The starting design was a 92-residue minibinder that rested its first and fourth helices against the target, a bacterial KTSC domain-containing protein.

Target sequence: MKMLIAFGLLFSTPLYADEVDSSIYNCTHKDTSLVRQVMITHQYPGCHVTYIKADETGNKTSKVLWRAQKSTNYCDNKGFDFVEETLQKKYGWVCVDDKNK

Starting binder sequence: DLEETIEITENFIDNLSDYEDKYGKAIKAAKKFKKALEKGDKKAKKHAKNLKKLAKKMKKAIEGSEDFTEVSAALVSPFKDILSILDKFESQ

The predicted pose of the binder on its target:
Amino acid sequence: MKMLIAFGLLFSTPLYADEVDSSIYNCTHKDTSLVRQVMITHQYPGCHVTYIKADETGNKTSKVLWRAQKSTNYCDNKGFDFVEETLQKKYGWVCVDDKNK
Amino acid sequence: DLEETIEITENFIDNLSDYEDKYGKAIKAAKKFKKALEKGDKKAKKHAKNLKKLAKKMKKAIEGSEDFTEVSAALVSPFKDILSILDKFESQ
Repeated sequence: MKMLIAFGLLFSTPLYADEVDSSIYNCTHKDTSLVRQVMITHQYPGCHVTYIKADETGNKTSKVLWRAQKSTNYCDNKGFDFVEETLQKKYGWVCVDDKNK
Repeated sequence: DLEETIEITENFIDNLSDYEDKYGKAIKAAKKFKKALEKGDKKAKKHAKNLKKLAKKMKKAIEGSEDFTEVSAALVSPFKDILSILDKFESQ
């Protein structure tokens, strides 16, 4: 495919939506054994942020807080701000980015 | 810029799509605003004013709710974004 390589210097490969990539924050609070998770999911070209709550019986519910069809930065910003400004600063949660998958 | 305004408006519509029963008027105004922007229709100014009025009212109602939680705080964010972009749009 020599023609694609010649023009591909500007667009070397098409982006494929073949992989969903997620970042997870695990949140705890000193006043409760309940847990929260914030999951930032990239599914090119869009994204969504999911908020996961365990109830007192251990059942998990989830809610998509934000989505965008044409940006992954939108969800990165919204998810990070939610963790930092809302969960941690306003409501006293301690959140840790789960690099361990 | 026009592409940013359209994108922020799209995100507003998408993020409120699960709340048609509560925010349907704002979603409809946002759809009309987006359509007018895409067509270069001068009615975009009228739709922006209508959307701004609705968004201010709804944002205030969410913030003043007795059931205000971290989830409803998250819902305020799309309203903040649309109001910010509408202020920029009106200043041009």

All structures and effects on binding described here were computed, and none was measured.

On the binder's first helix, Glu10 formed a salt bridge with target Lys70, while Asn11, Asp14 and Asn15 met a surface made of target Trp66, Arg67, Gln69 and Tyr74. In the following binder loop, Ser17 and Asp18 engaged target Arg67, and Tyr19 reached target Lys63. On the fourth helix, binder Glu70 sat among target Tyr51, Phe82, Leu87 and Tyr91, with a hydrogen bond to Tyr51 and a salt bridge to target Arg36. Farther along, binder Ala74, Ser77 and Pro78 gathered around target Trp66, and Asp81 paired with target Lys78.

The first variant, E70V, was less likely to bind than the starting design, by the model. Valine still touched target Tyr51, Phe82, Leu87 and Tyr91, but its hydrocarbon side chain could neither pair with Arg36 nor hydrogen-bond to Tyr51. Nonpolar contact alone apparently did not satisfy this site.

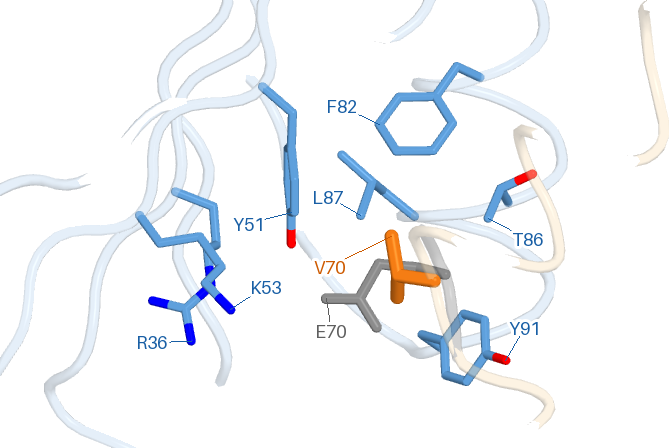
E70V beside target Arg36, Tyr51, Phe82, Leu87 and Tyr91, with the old side chain gray, the new one orange and target residues blue. In every panel, a dashed line is a polar contact in that particular model; the description keeps to bonds found in a majority of the models.

S17D, in the loop after the first helix, reduced predicted binding. Serine had hydrogen-bonded to target Arg67, whereas aspartate found no lasting contact. An acid near an arginine does not guarantee a salt bridge, and the geometry here probably suited the small hydroxyl better.

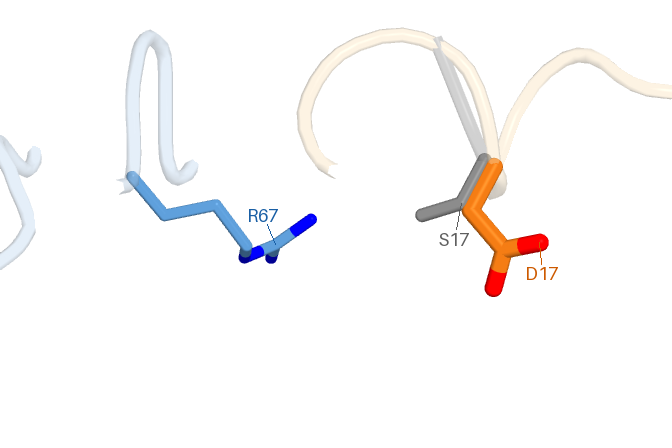
Binder replacement S17D with target Arg67.

E70Q was strongly disfavored by the calculation. Glutamine has nearly the shape of glutamate, and it kept the contacts with the target's aromatic rings and Leu87 while adding Thr86. Its neutral amide, however, retained neither the salt bridge to Arg36 nor the hydrogen bond to Tyr51, suggesting that the carboxylate mattered more than the shape.

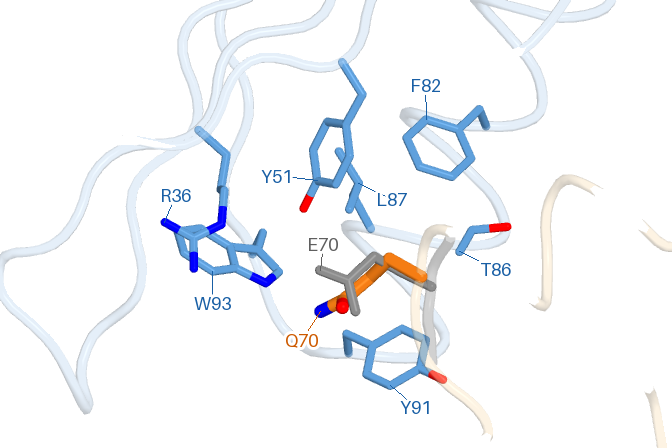
E70Q among target Arg36, Tyr51, Phe82, Thr86, Leu87 and Tyr91.

With E70A, predicted affinity fell sharply. The binder could no longer be placed reliably on the target, so no new contacts could be read. Trimming the side chain to a methyl group presumably sacrificed both the polar bonds of glutamate and most of its contact with the surrounding rings.

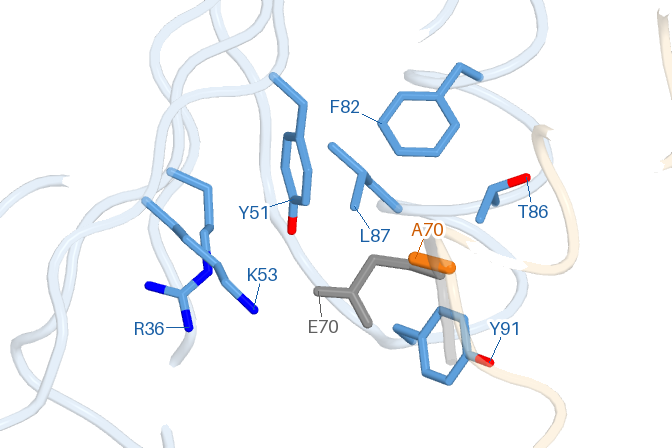
E70A with target Arg36, Tyr51, Phe82, Leu87 and Tyr91.

E70M was predicted to destabilize the complex greatly. Methionine lay against target Leu87, Tyr91 and Trp93, giving up Arg36, Tyr51 and Phe82. Elsewhere, binder Val71 lost contact with target Tyr51, and binder Asp14 lost its backbone hydrogen bond to target Arg67. A flexible nonpolar chain seemed to settle differently enough to disturb both contacting helices.

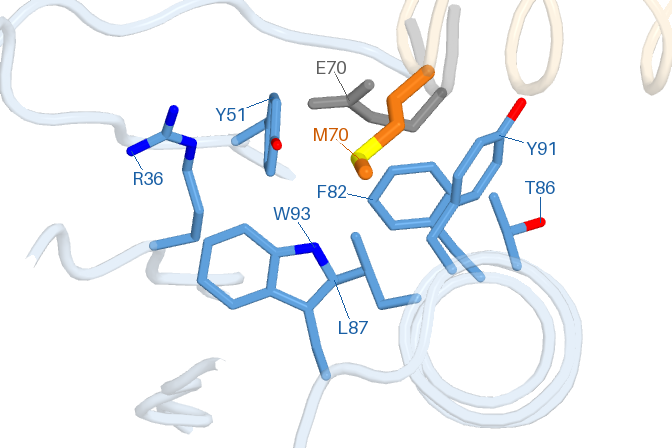
E70M near target Arg36, Tyr51, Phe82, Leu87, Tyr91 and Trp93.

E7K, a charge reversal on the first helix, made the design much less likely to bind, by the model. Glu7 had only grazed target Lys70 and Ser71, and the variant had no dependable bound arrangement. Repulsion from Lys70 was conceivable, but such faint contacts did not explain so large an effect.

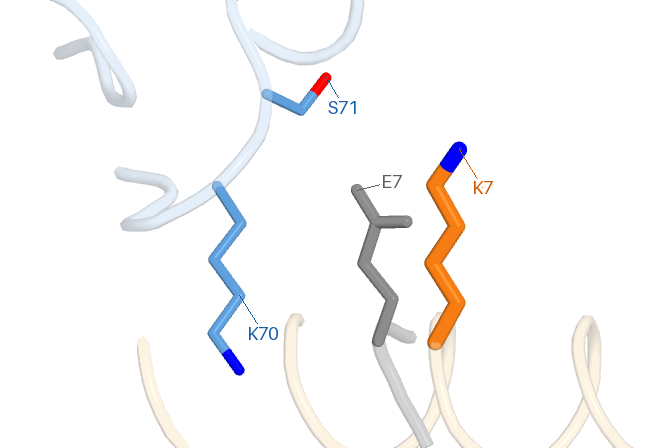
E7K beside target Lys70 and Ser71.

D18Y left predicted binding essentially unchanged. In this binder loop, aspartate had formed a salt bridge with target Arg67, while tyrosine lay against the same arginine and hydrogen-bonded to it. Binder Asn15 gained packing against target Tyr74, but binder Asp14 lost its backbone hydrogen bond to Arg67. Gains and losses may have cancelled, and the replacement was not kept.

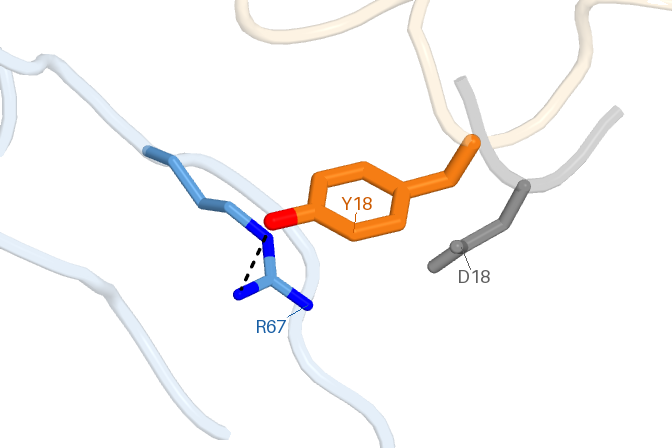
Binder replacement D18Y with target Arg67.

E7T was disfavored by the calculation. The shorter, neutral threonine did not maintain glutamate's light touch on target Lys70 and Ser71, and the backbone hydrogen bond between binder Asp14 and target Arg67 disappeared. Threonine branches close to the backbone and suits helices poorly, which may have contributed.

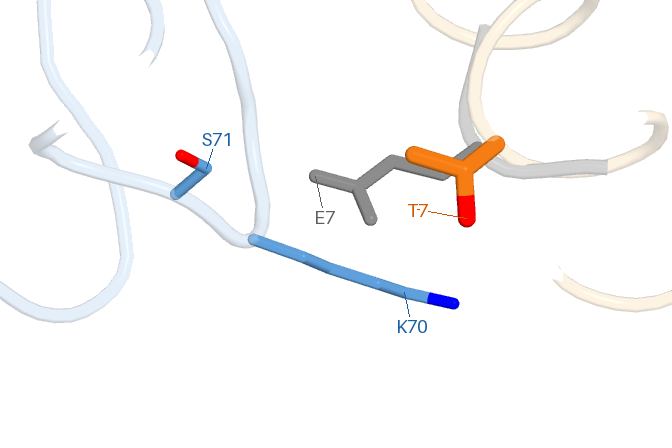
E7T near target Lys70 and Ser71.

Predicted binding was greatly reduced by E70H. Histidine preserved the hydrogen bond to target Tyr51 and the surrounding nonpolar contacts, and binder Val71 even gained contact with target Leu65. The visible loss was the salt bridge to target Arg36. A hydrogen bond and good packing apparently could not stand in for an acidic side chain.

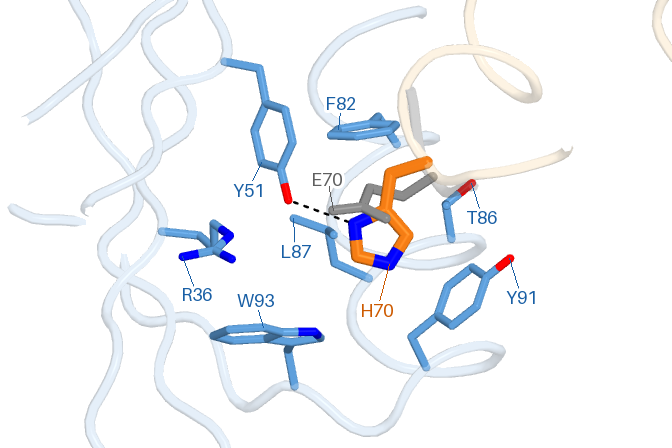
E70H among target Arg36, Tyr51, Phe82, Leu87 and Tyr91.

E7R was predicted to destabilize the complex severely. As with lysine, a positive side chain replaced an acid at the fringe of target Lys70 and Ser71, and the binder's placement became uncertain. The starting design seemed sensitive to charge here, although no contact established why.

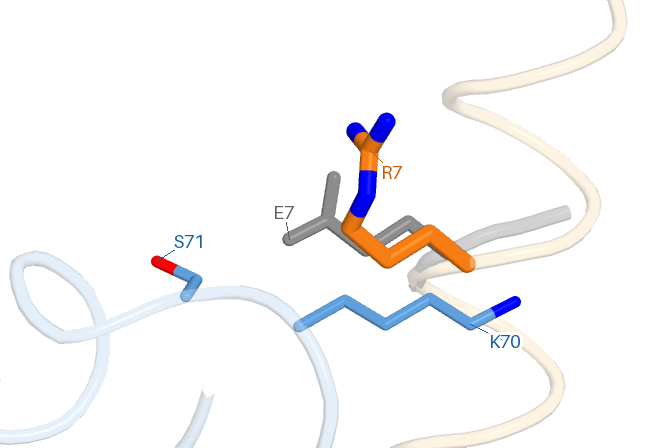
E7R with target Lys70 and Ser71.

Predicted affinity fell steeply with A74L, on the fourth helix. Alanine had nestled against target Leu65, Trp66 and Phe82, with a backbone hydrogen bond to Trp66. The leucine variant gave no trustworthy complex. A hydrophobic patch does not always have spare room, and the larger side chain probably prevented the helix from approaching closely.

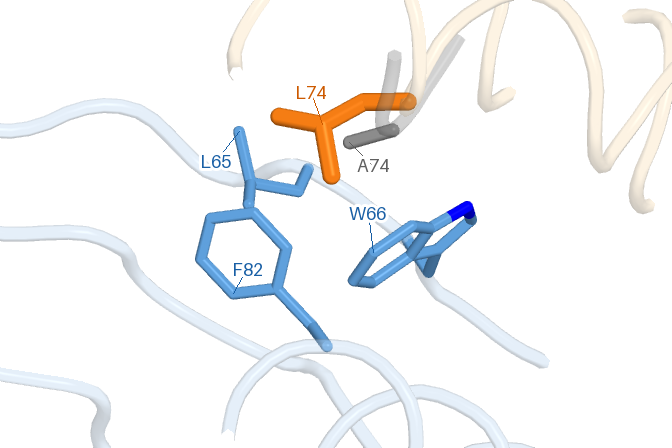
A74L against target Leu65, Trp66 and Phe82.

D81N, farther along that helix, was heavily disfavored by the calculation. Asparagine kept the size of aspartate but removed the charge that had paired with target Lys78, and the model could not settle on a bound position. The salt bridge was likely an important anchor. The starting design remained the best design so far.

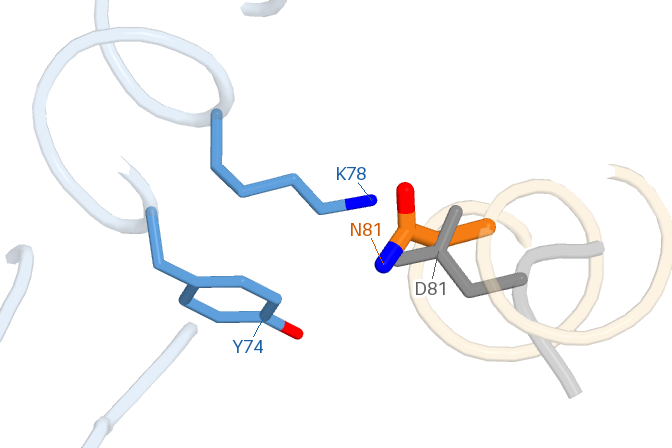
D81N beside target Tyr74 and Lys78.

T69N greatly improved predicted binding. This residue lay in the loop leading into the fourth helix, and both threonine and asparagine merely brushed target Tyr91. Binder Ser77 lost its packing against target Lys78, as did binder Pro78 against target Trp66, so the contacts did not explain the gain. Asparagine adopts backbone angles that are difficult for threonine and may have eased the entry into the helix. The variant became the best design so far, and Asn69 was carried forward.

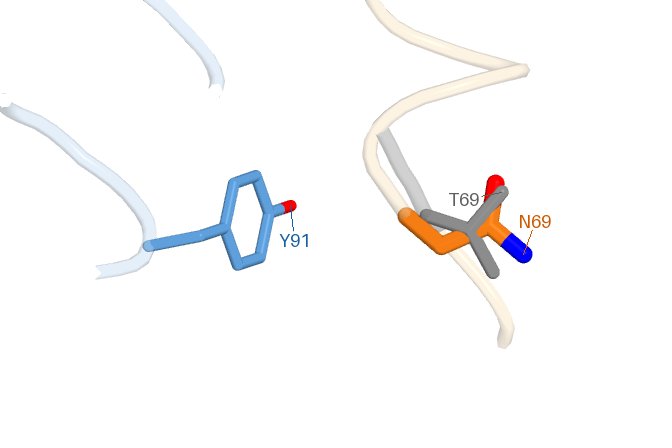
Binder replacement T69N with target Tyr91.

P78S, added to T69N, was predicted to stabilize the complex. Proline by then made only glancing contact with target Trp66, whereas serine hydrogen-bonded to it. Packing was also gained between binder Ile8 and target Tyr74, binder Glu10 and target Gln69, and binder Tyr19 and target Lys63. In exchange, binder Glu10 lost its salt bridge to target Lys70, Asp14 its packing against target Gln69, and Ala74 its backbone hydrogen bond to target Trp66. The benefit could have come from the new hydrogen bond or from relieving the fourth helix of a proline, which lacks a backbone amide hydrogen. T69N/P78S became the best design so far.

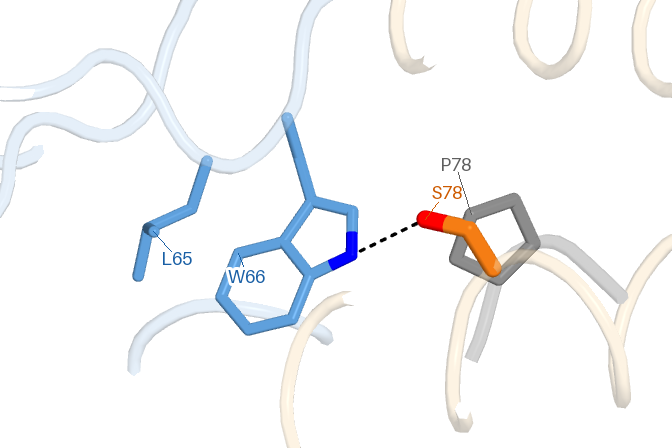
P78S beside target Leu65 and Trp66.

E70D, made on T69N/P78S, was about as likely to bind as its parent, by the model. The shorter acid lost target Leu87 but kept the hydrogen bond to Tyr51 and contact with Tyr51, Phe82 and Tyr91. This fitted a preference for a carboxylate, although the other replacements had been made on the starting design. Glu70 no longer bridged to target Arg36 in the parent, so that pairing could not be the whole explanation. Glutamate was retained.

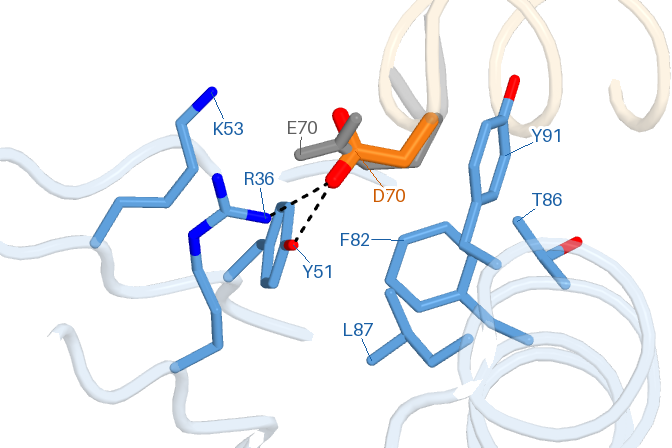
E70D among target Arg36, Tyr51, Phe82, Leu87 and Tyr91.

A74M sharply reduced predicted binding relative to the best design so far. Methionine still touched target Leu65 and Trp66 but lost Phe82, and binder Val71 came away from target Tyr51. As with leucine, the likely problem was bulk, since even a flexible side chain can prop a helix away from its partner.

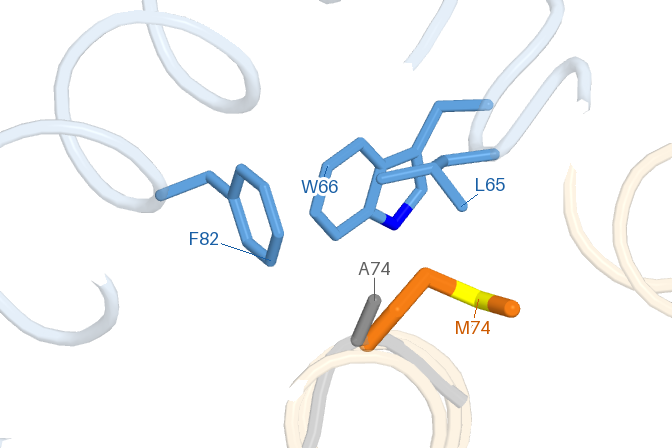
A74M against target Leu65, Trp66 and Phe82.

N69D was neither clearly favored nor disfavored by the calculation. Aspartate, like asparagine, only skimmed target Tyr91. The two have similar shapes and backbone preferences, suggesting that these mattered more than charge in this loop. Asn69 stayed.

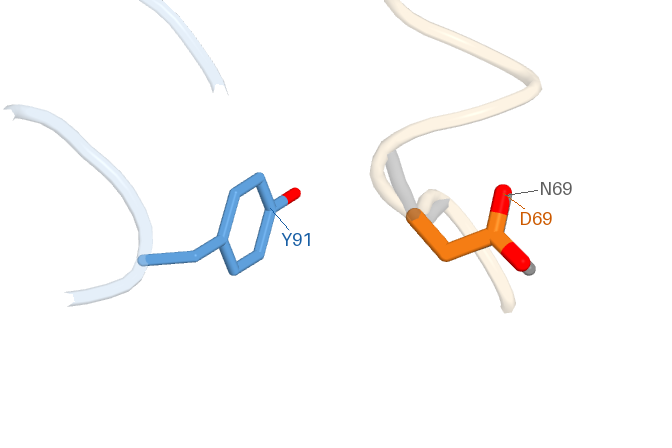
Binder replacement N69D with target Tyr91.

E7R, this time made on T69N/P78S, left predicted affinity about level. Arginine rested against target Lys70, which glutamate had only grazed, and it was not carried forward. The same replacement had been strongly disfavored in the starting design, so simple charge repulsion could not be a general rule here. The changes around the fourth helix may have made this edge of the interface less sensitive.

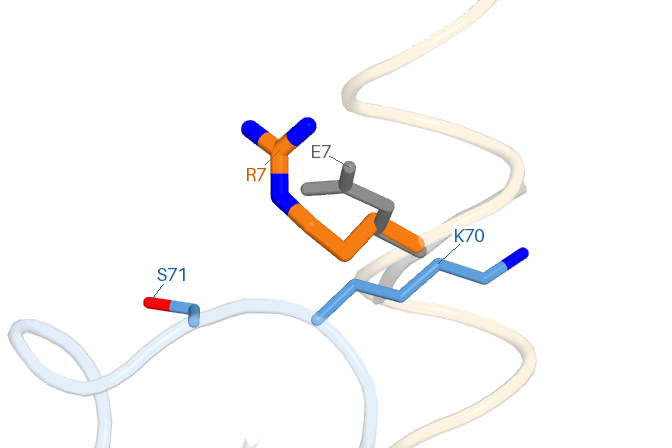
E7R beside target Lys70 and Ser71.

The best design overall was T69N/P78S, with a confidently modelled interface and predicted binding far above that of the start.

Final binder sequence: DLEETIEITENFIDNLSDYEDKYGKAIKAAKKFKKALEKGDKKAKKHAKNLKKLAKKMKKAIEGSEDFNEVSAALVSSFKDILSILDKFESQ

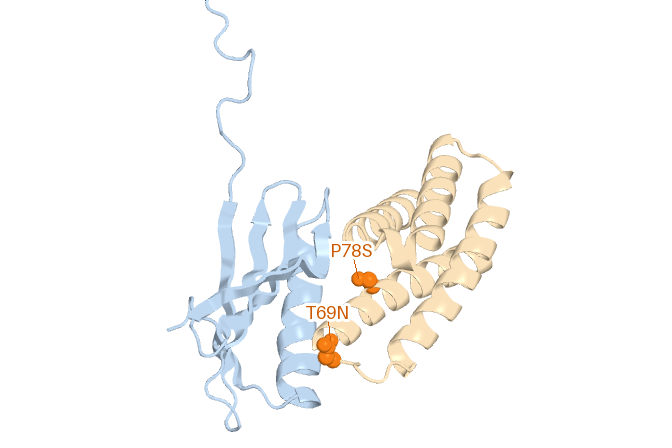
The whole final complex, with the target pale blue, the binder pale orange and the side chains of T69N/P78S as orange spheres.

Taken together, the predictions favored a fourth helix with an acid at binder position 70, hydrogen-bonded to target Tyr51 amid aromatic rings, a small alanine at 74 against target Leu65, Trp66 and Phe82, and aspartate at 81 paired with target Lys78. They preferred serine to proline at 78, beside target Trp66, and asparagine or aspartate in the loop at 69. On the other side of the interface, binder Asn11, Asp14 and Asn15 held the target surface around Arg67 and Tyr74, although these positions were never varied. Serine suited binder position 17, while 18 accepted aspartate or tyrosine.

The calculation argued against nonacidic residues at binder position 70, bulk at 74, loss of the charge at 81 and aspartate at 17. Glutamate was the safest choice at position 7, where the predicted cost of arginine depended on the rest of the design.